Side-chain changes in a minibinder against a Clostridium amidase family protein

The target is an N-acetylmuramoyl-L-alanine amidase family protein from Clostridium, possibly a single domain of it.

Target sequence: MNDGYSHWIKDARGWWLRYSDGTWPMGNTGAFHWEKVNGRWWAFGAEGYLSTGWIYDTLYQGWFYMDENQGMLTGWQFINGKWYYLNSNQDGSAGIMYSKRRTPDGWYVKEDGSWDEEAGR

Starting binder sequence: DEERTVNVIVNYEDEDGDERVLEKEITATVSDDGRLSATVEFDDDDGVDRDDDDQYLIVFVEDEDGDVVARDAFEATDLDDDGRVEVTAIVDDQ

Computed backbone of the complex, before any changes:
């Protein structure tokens, strides 16, 4: 899985990415370092570890869902018993959870991002 | 270091509160270890106020094939005195 410029390392606290020059990415408090590896986006927190689950990035001002194996998820996702829509446009806003609006396919999501079954299409 | 042309897209609200999409073709550098570095410069006409701590800039970089190779987000106060920010990414396996 090493593409010659970076490789994954796991220790007791989690996964992190080591660059060929011996350094590694870290986020800041409230904002993440985003890296594309093997066609998938990954977010690293302030201590340099891979983030998983729901994360909020203060600079993007949005929620993302990070899967340990698949990275940043997009599109409709069923998470902890509820449906969410994560922006699927391939741009700088990809992955941001929709809230309090209609999705591109016409469904409504509530302020917390979850699908509003009663609102319908 | 080598040079590549990349397309940089910035999504933001300008100082008047209007949504803008700024698109620039810029020359990026690629270091020997495959890191791309792109410097994005904002002019006075772009509506970015370097003293505004409530203005956010969502930046992404496309390679010549249209693939997003970098994404980053800045506060307008992150711009340097010349109105610039740097975006980096790992882009090269050859």
């Amino acid at each position: 899985m090493n593409d010659g410029y970076s490789h994954w390392i796991k220790d007791a606290r989690g996964w992190w990415l080591r660059y060929s020059d011996g350094t590694w990415p870290m986020g800041n408090t409230g904002a993440f370092h985003w890296e594309k590896v093997n066609g998938r986006w990954w977010a690293f927190g302030a201590e340099g570890y891979l983030s998983t689950g729901w994360i909020y990035d203060t600079l993007y001002q949005g929620w993302f869902y990070m899967d340990e194996n698949q990275g940043m998820l997009t599109g409709w996702q069923f998470i902890n018993g509820k449906w969410y829509y994560l922006n699927s446009n391939q741009d700088g806003s990809a992955g941001i959870m929709y809230s309090k609006r209609r999705t591109p396919d016409g469904w409504y999501v509530k302020e917390d991002g979850s699908w509003d079954e009663e609102a319908g299409r | 270091d080598e040079e590549r042309t990349v397309n940089v897209i910035v999504n933001y609200e300008d100082e008047d509160g209007d949504e803008r999409v700024l698109e620039k073709e810029i020359t990026a550098t690629v270091s020997d270890d495959g890191r791309l570095s792109a410097t994005v410069e904002f002019d006075d006409d772009d509506g970015v106020d370097r003293d505004d701590d409530d203005q956010y800039l969502i930046v992404f970089v496309e390679d010549e094939d249209g693939d997003v190779v970098a994404r980053d987000a800045f506060e307008a106060t992150d711009l340097d005195d010349d109105g610039r920010v740097e975006v980096t990414a790992i882009v090269d396996d050859q």

All structures and outcomes here are computed predictions, and none has been measured.

Round 1 makes the change G34L in the binder's third strand. Predicted binding is much stronger. Glycine only grazes target Tyr5, whereas leucine rests against it. Covering the aromatic ring with a nonpolar side chain plausibly outweighs the losses elsewhere: binder Asp72 gives up a backbone hydrogen bond to target Tyr60, and binder Asp93 loses its contact with Tyr5. G34L is carried forward.

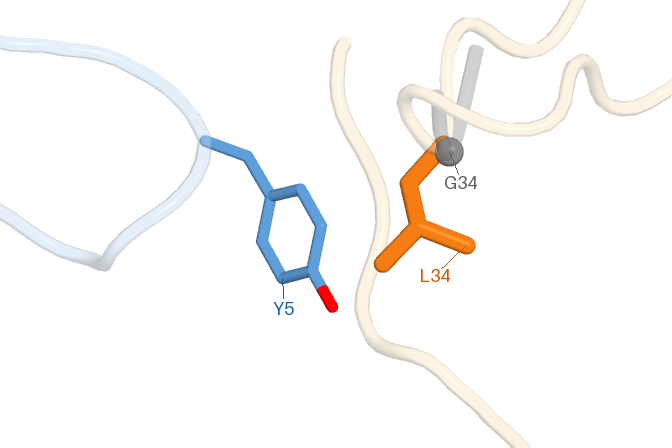
G34L beside target Tyr5, with the old residue in gray, the new one in orange and the target in blue. Here and below, any dashes link polar atoms that lie close in one sampled model; the text goes by what most predictions agree on, which may be fewer bonds.

Round 2 tries R71E in the fifth strand, and the variant ranks far lower than the best design so far. Binder Arg71 lies against target Trp34, Trp41 and Tyr60, and hydrogen-bonds to Tyr60 and the backbone of Gly92 and Ala94. With glutamate, the binder cannot be placed reliably. Arginine's flat, positive tip suits aromatic rings and donates hydrogen bonds, roles that a shorter, negative side chain probably cannot fill. Arg71 stays.

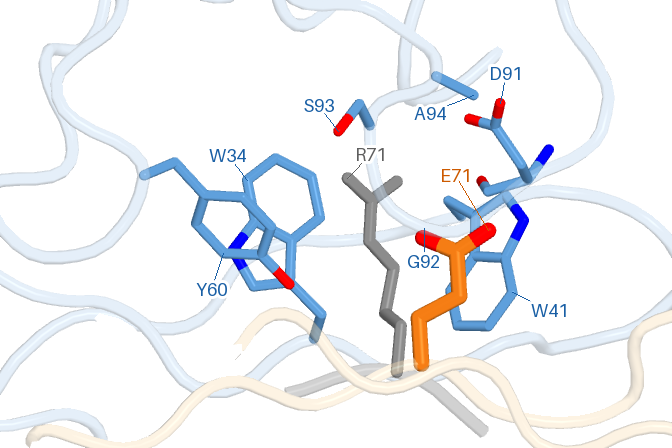
R71E overlaid on the earlier pose, with target Trp34, Trp41, Tyr60 and Asp91 through Ala94.

Round 3 combines Y56Q/A70P, in the fourth and fifth strands. The predicted effect is strongly negative. Beforehand, binder Tyr56 leans on target Leu59 and Gln61, and binder Ala70 brushes target Trp41; afterwards, the arrangement is too uncertain to read. Proline may disrupt the strand and glutamine may cover less surface than the ring, but their effects cannot be separated. Neither is kept.

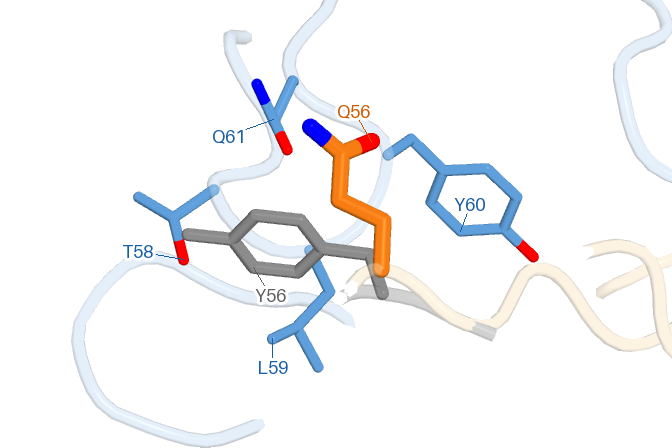
Y56Q overlaid on the earlier pose, with target Thr58, Leu59, Tyr60 and Gln61.

Round 4 introduces E75R in the fifth strand, and the design ranks higher. Both side chains sit against target Leu59, so the contacts do not explain the gain. One possibility is that a positive residue eases repulsion within this very acidic binder while its long stem still covers the leucine. E75R joins G34L.

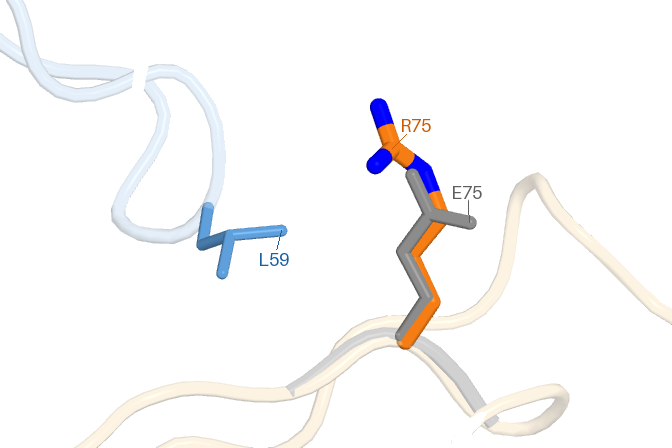
E75R beside target Leu59.

Round 5 applies R71E to the design that now carries Arg75. Predicted binding is much weaker. The original arginine's aromatic contacts and hydrogen bonds give way to a complex with no dependable geometry. An arginine farther along the strand apparently cannot compensate, which suggests that the precise placement of binder Arg71 matters. The change is dropped.

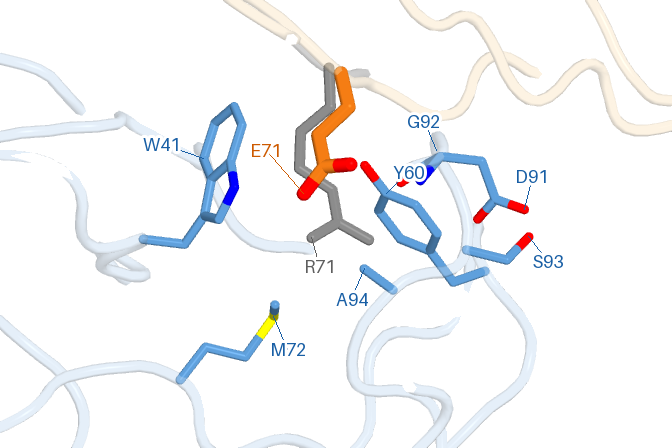
R71E overlaid on the earlier pose, with target Trp41, Tyr60, Met72 and Asp91 through Ala94.

Round 6 tests the neighboring position with A70E, which ranks far lower. Binder Ala70 has only glancing contact with target Trp41, and the variant yields no trustworthy placement. A light contact need not mean spare room: a larger, charged group may be hard to accommodate beside the tryptophan. Alanine remains.

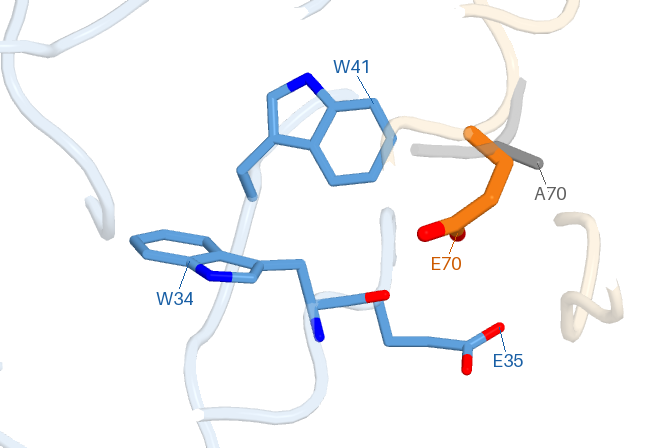
A70E overlaid on the earlier pose, with target Trp34, Glu35 and Trp41.

Round 7 pairs Y56K/V85L, in the fourth and sixth strands, with a large negative predicted effect. Binder Lys56 keeps tyrosine's contact with target Leu59 but loses Gln61. Neither valine nor leucine at binder position 85 engages the target consistently. A like-charge approach between binder Asp33 and target Asp21 also disappears, without rescuing the design. The cost could come from losing Gln61, from leucine disturbing the binder's fold, or both. The pair is discarded.

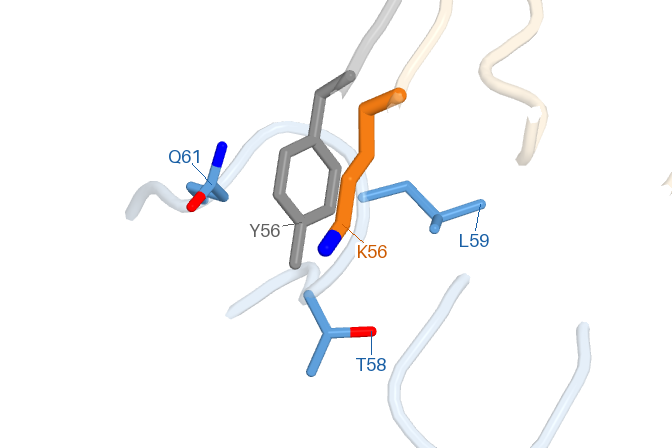
Y56K with target Thr58, Leu59 and Gln61.

Round 8 makes F74H in the fifth strand. Predicted binding is essentially unchanged. Phenylalanine and histidine each just skim target Leu59, so the polarity of this ring seems to matter little to the interface. The best design so far retains Phe74.

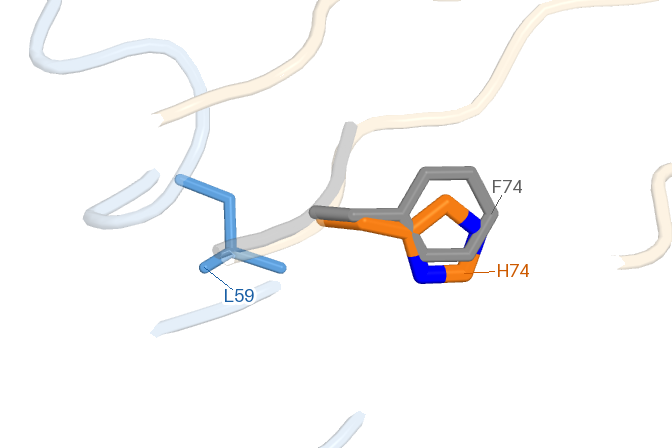
F74H beside target Leu59.

In round 9, the change is I58L in the fourth strand, and the variant ranks lower. Leucine preserves isoleucine's contacts with target Tyr60 and Gly92 and adds Ser93. Binder Asn11 gains a hydrogen bond to the target's Gly92 backbone, and binder Phe60 reaches target Gln90. However, binder Asp33 loses its hydrogen bond to target Ser20, and binder Ile90 loses its backbone hydrogen bond to target Glu35. The different branching may shift the binder toward one loop at the expense of other sites. Ile58 is retained.

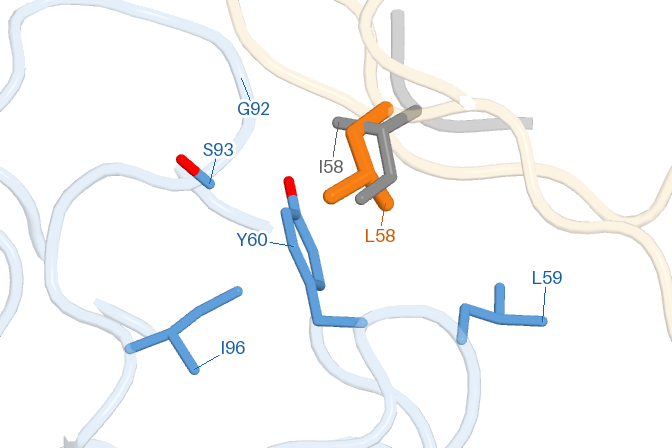
I58L with target Leu59, Tyr60, Gly92, Ser93 and Ile96.

Round 10 tries A70M. Predicted binding is far weaker. Methionine, like alanine, scarcely meets target Trp41. Meanwhile, binder Asp33 loses its hydrogen bond to target Ser20, and binder Ile90 loses both its packing and its backbone hydrogen bond with target Glu35. Since charged and nonpolar replacements both cost so much, size is the likely common problem. Ala70 stays.

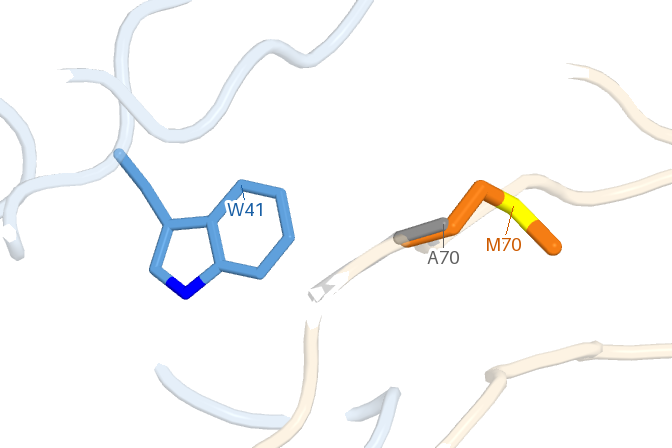
A70M beside target Trp41.

Round 11 brings in R75Y, and the predicted effect is strongly negative. Binder Arg75 rests on target Leu59, but the tyrosine variant has no reliable docking arrangement to inspect. Although a ring might seem a natural partner for leucine, both glutamate and arginine fare better here, hinting that the position needs a flexible side chain with a charged end. Arginine is kept.

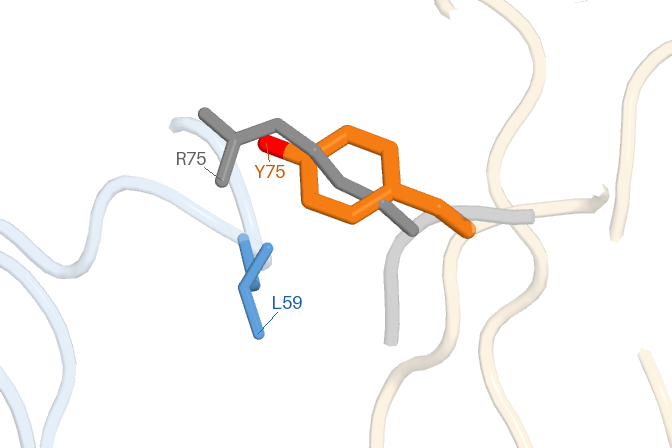
R75Y overlaid on the earlier pose, beside target Leu59.

Round 12 combines Y56R/D92N, in the fourth strand and the loop near the binder's C terminus. This design ranks higher. Binder Arg56 maintains tyrosine's packing with target Leu59 and Gln61, and adds hydrogen bonds to Gln61 and the Leu59 backbone. Where binder Asp92 only grazed target Tyr5, Asn92 settles against it and hydrogen-bonds to the backbone of target Gly4. Both new side chains offer donors that could suit these loops, so neither can take sole credit. Both are carried forward.

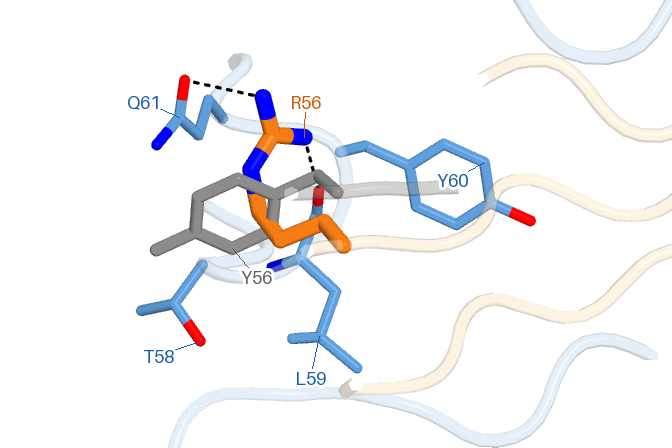
Y56R with target Thr58, Leu59, Tyr60 and Gln61.

Round 13 tests L34Y, which ranks about level with the best design so far. In this background, binder Leu34 lightly brushes target Gly4, and tyrosine makes fuller contact with it. Perhaps a bulky side chain of either kind already supplies most of what this position can offer. Leucine remains.

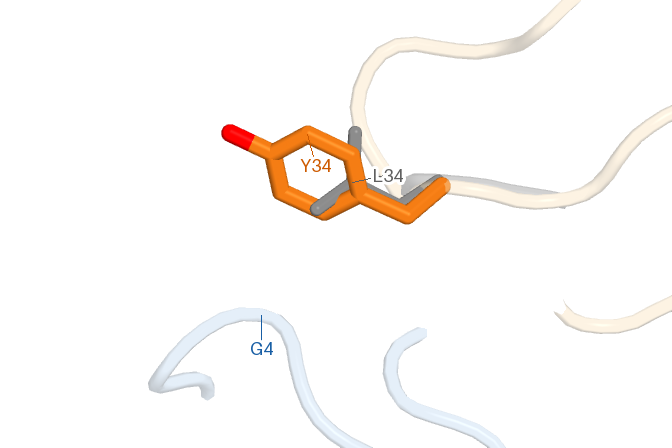
L34Y beside target Gly4.

Round 14 makes D72E in the fifth strand, and predicted binding is weaker. The charge is the same, and both residues make only marginal contact with target Tyr60. The contacts leave the cost of the extra length unexplained. Binder Asp72 is kept.

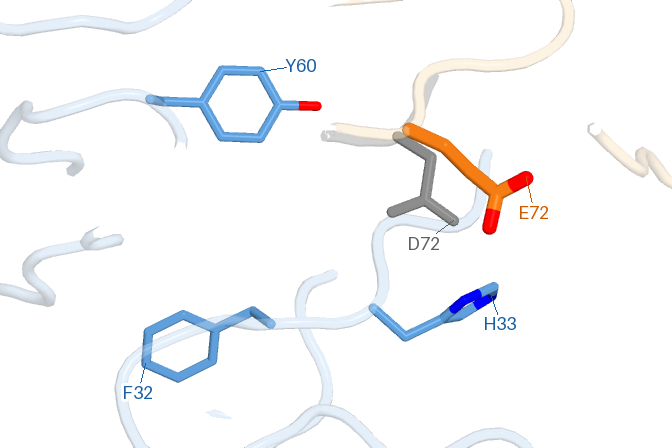
D72E with target Phe32, His33 and Tyr60.

Round 15 introduces F60N in the fourth strand. The variant ranks much lower. Binder Phe60 lies against target Asp91 and Gly92, which asparagine hardly reaches. Glycine leaves the loop backbone exposed, and a broad, flat ring probably covers it better than a small polar amide can. Phenylalanine stays.

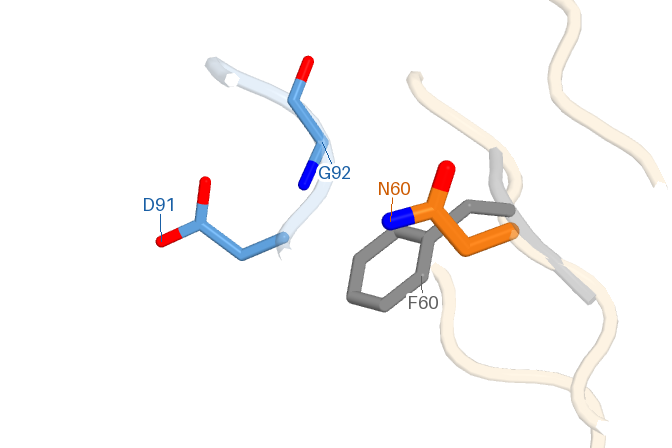
F60N with target Asp91 and Gly92.

Round 16 tries R56K, and the predicted effect is negative. Lysine still meets target Leu59, but loses the hydrogen bond to its backbone and the interactions with Gln61. Binder Asp33 also stops packing against target Ser20. Because the charge is preserved, arginine's advantage over lysine likely comes from its broad tip and arrangement of hydrogen-bond donors. Arg56 is retained.

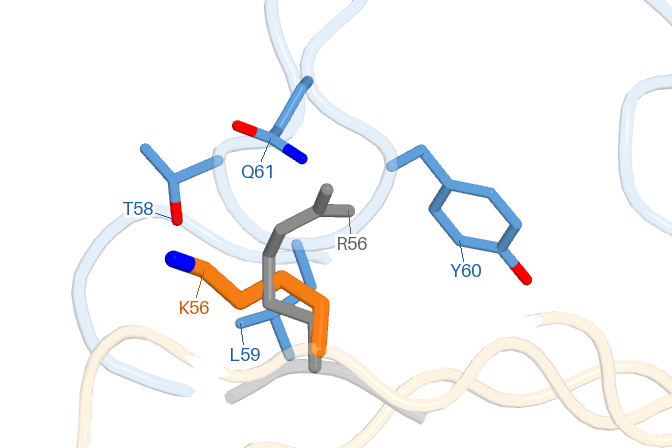
R56K with target Thr58, Leu59, Tyr60 and Gln61.

The best design overall carries G34L/Y56R/E75R/D92N. It ranks far higher than the starting binder, and its interface is predicted with confidence.

Final sequence: DEERTVNVIVNYEDEDGDERVLEKEITATVSDDLRLSATVEFDDDDGVDRDDDDQRLIVFVEDEDGDVVARDAFRATDLDDDGRVEVTAIVNDQ

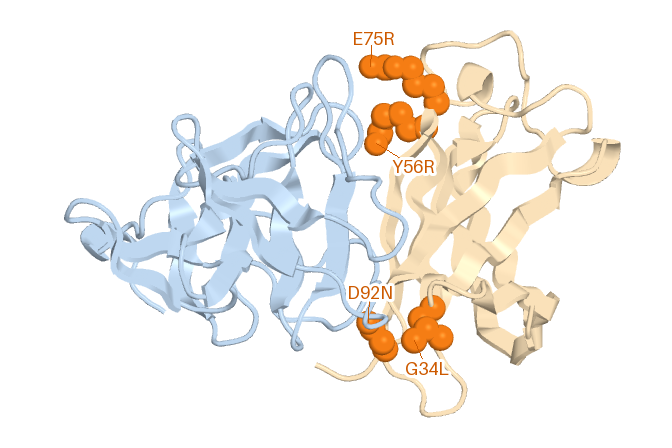
The whole final complex, with the target in pale blue, the binder in pale orange and the side chains that differ from the start as orange spheres.

Against this target, the predictions favor an arginine at binder position 71, lying among target Trp34, Trp41 and Tyr60 and bonding to the backbone of Gly92 and Ala94. They favor binder Ile58 and a broad ring at position 60 against the target's Gly92 loop, and arginines at binder positions 56 and 75 around target Leu59. Near target Gly4 and Tyr5, they favor leucine or tyrosine at binder position 34, along with Asn92, which was tested only alongside Arg56. Binder Val68 and Ile90 supply backbone hydrogen bonds to target Lys36 and Glu35, respectively, though neither was varied.

The predictions also favor keeping binder position 70 small and avoiding glutamate at 71, tyrosine at 75 and asparagine at 60. Even conservative changes deserve caution, since I58L, D72E and R56K each weaken predicted binding.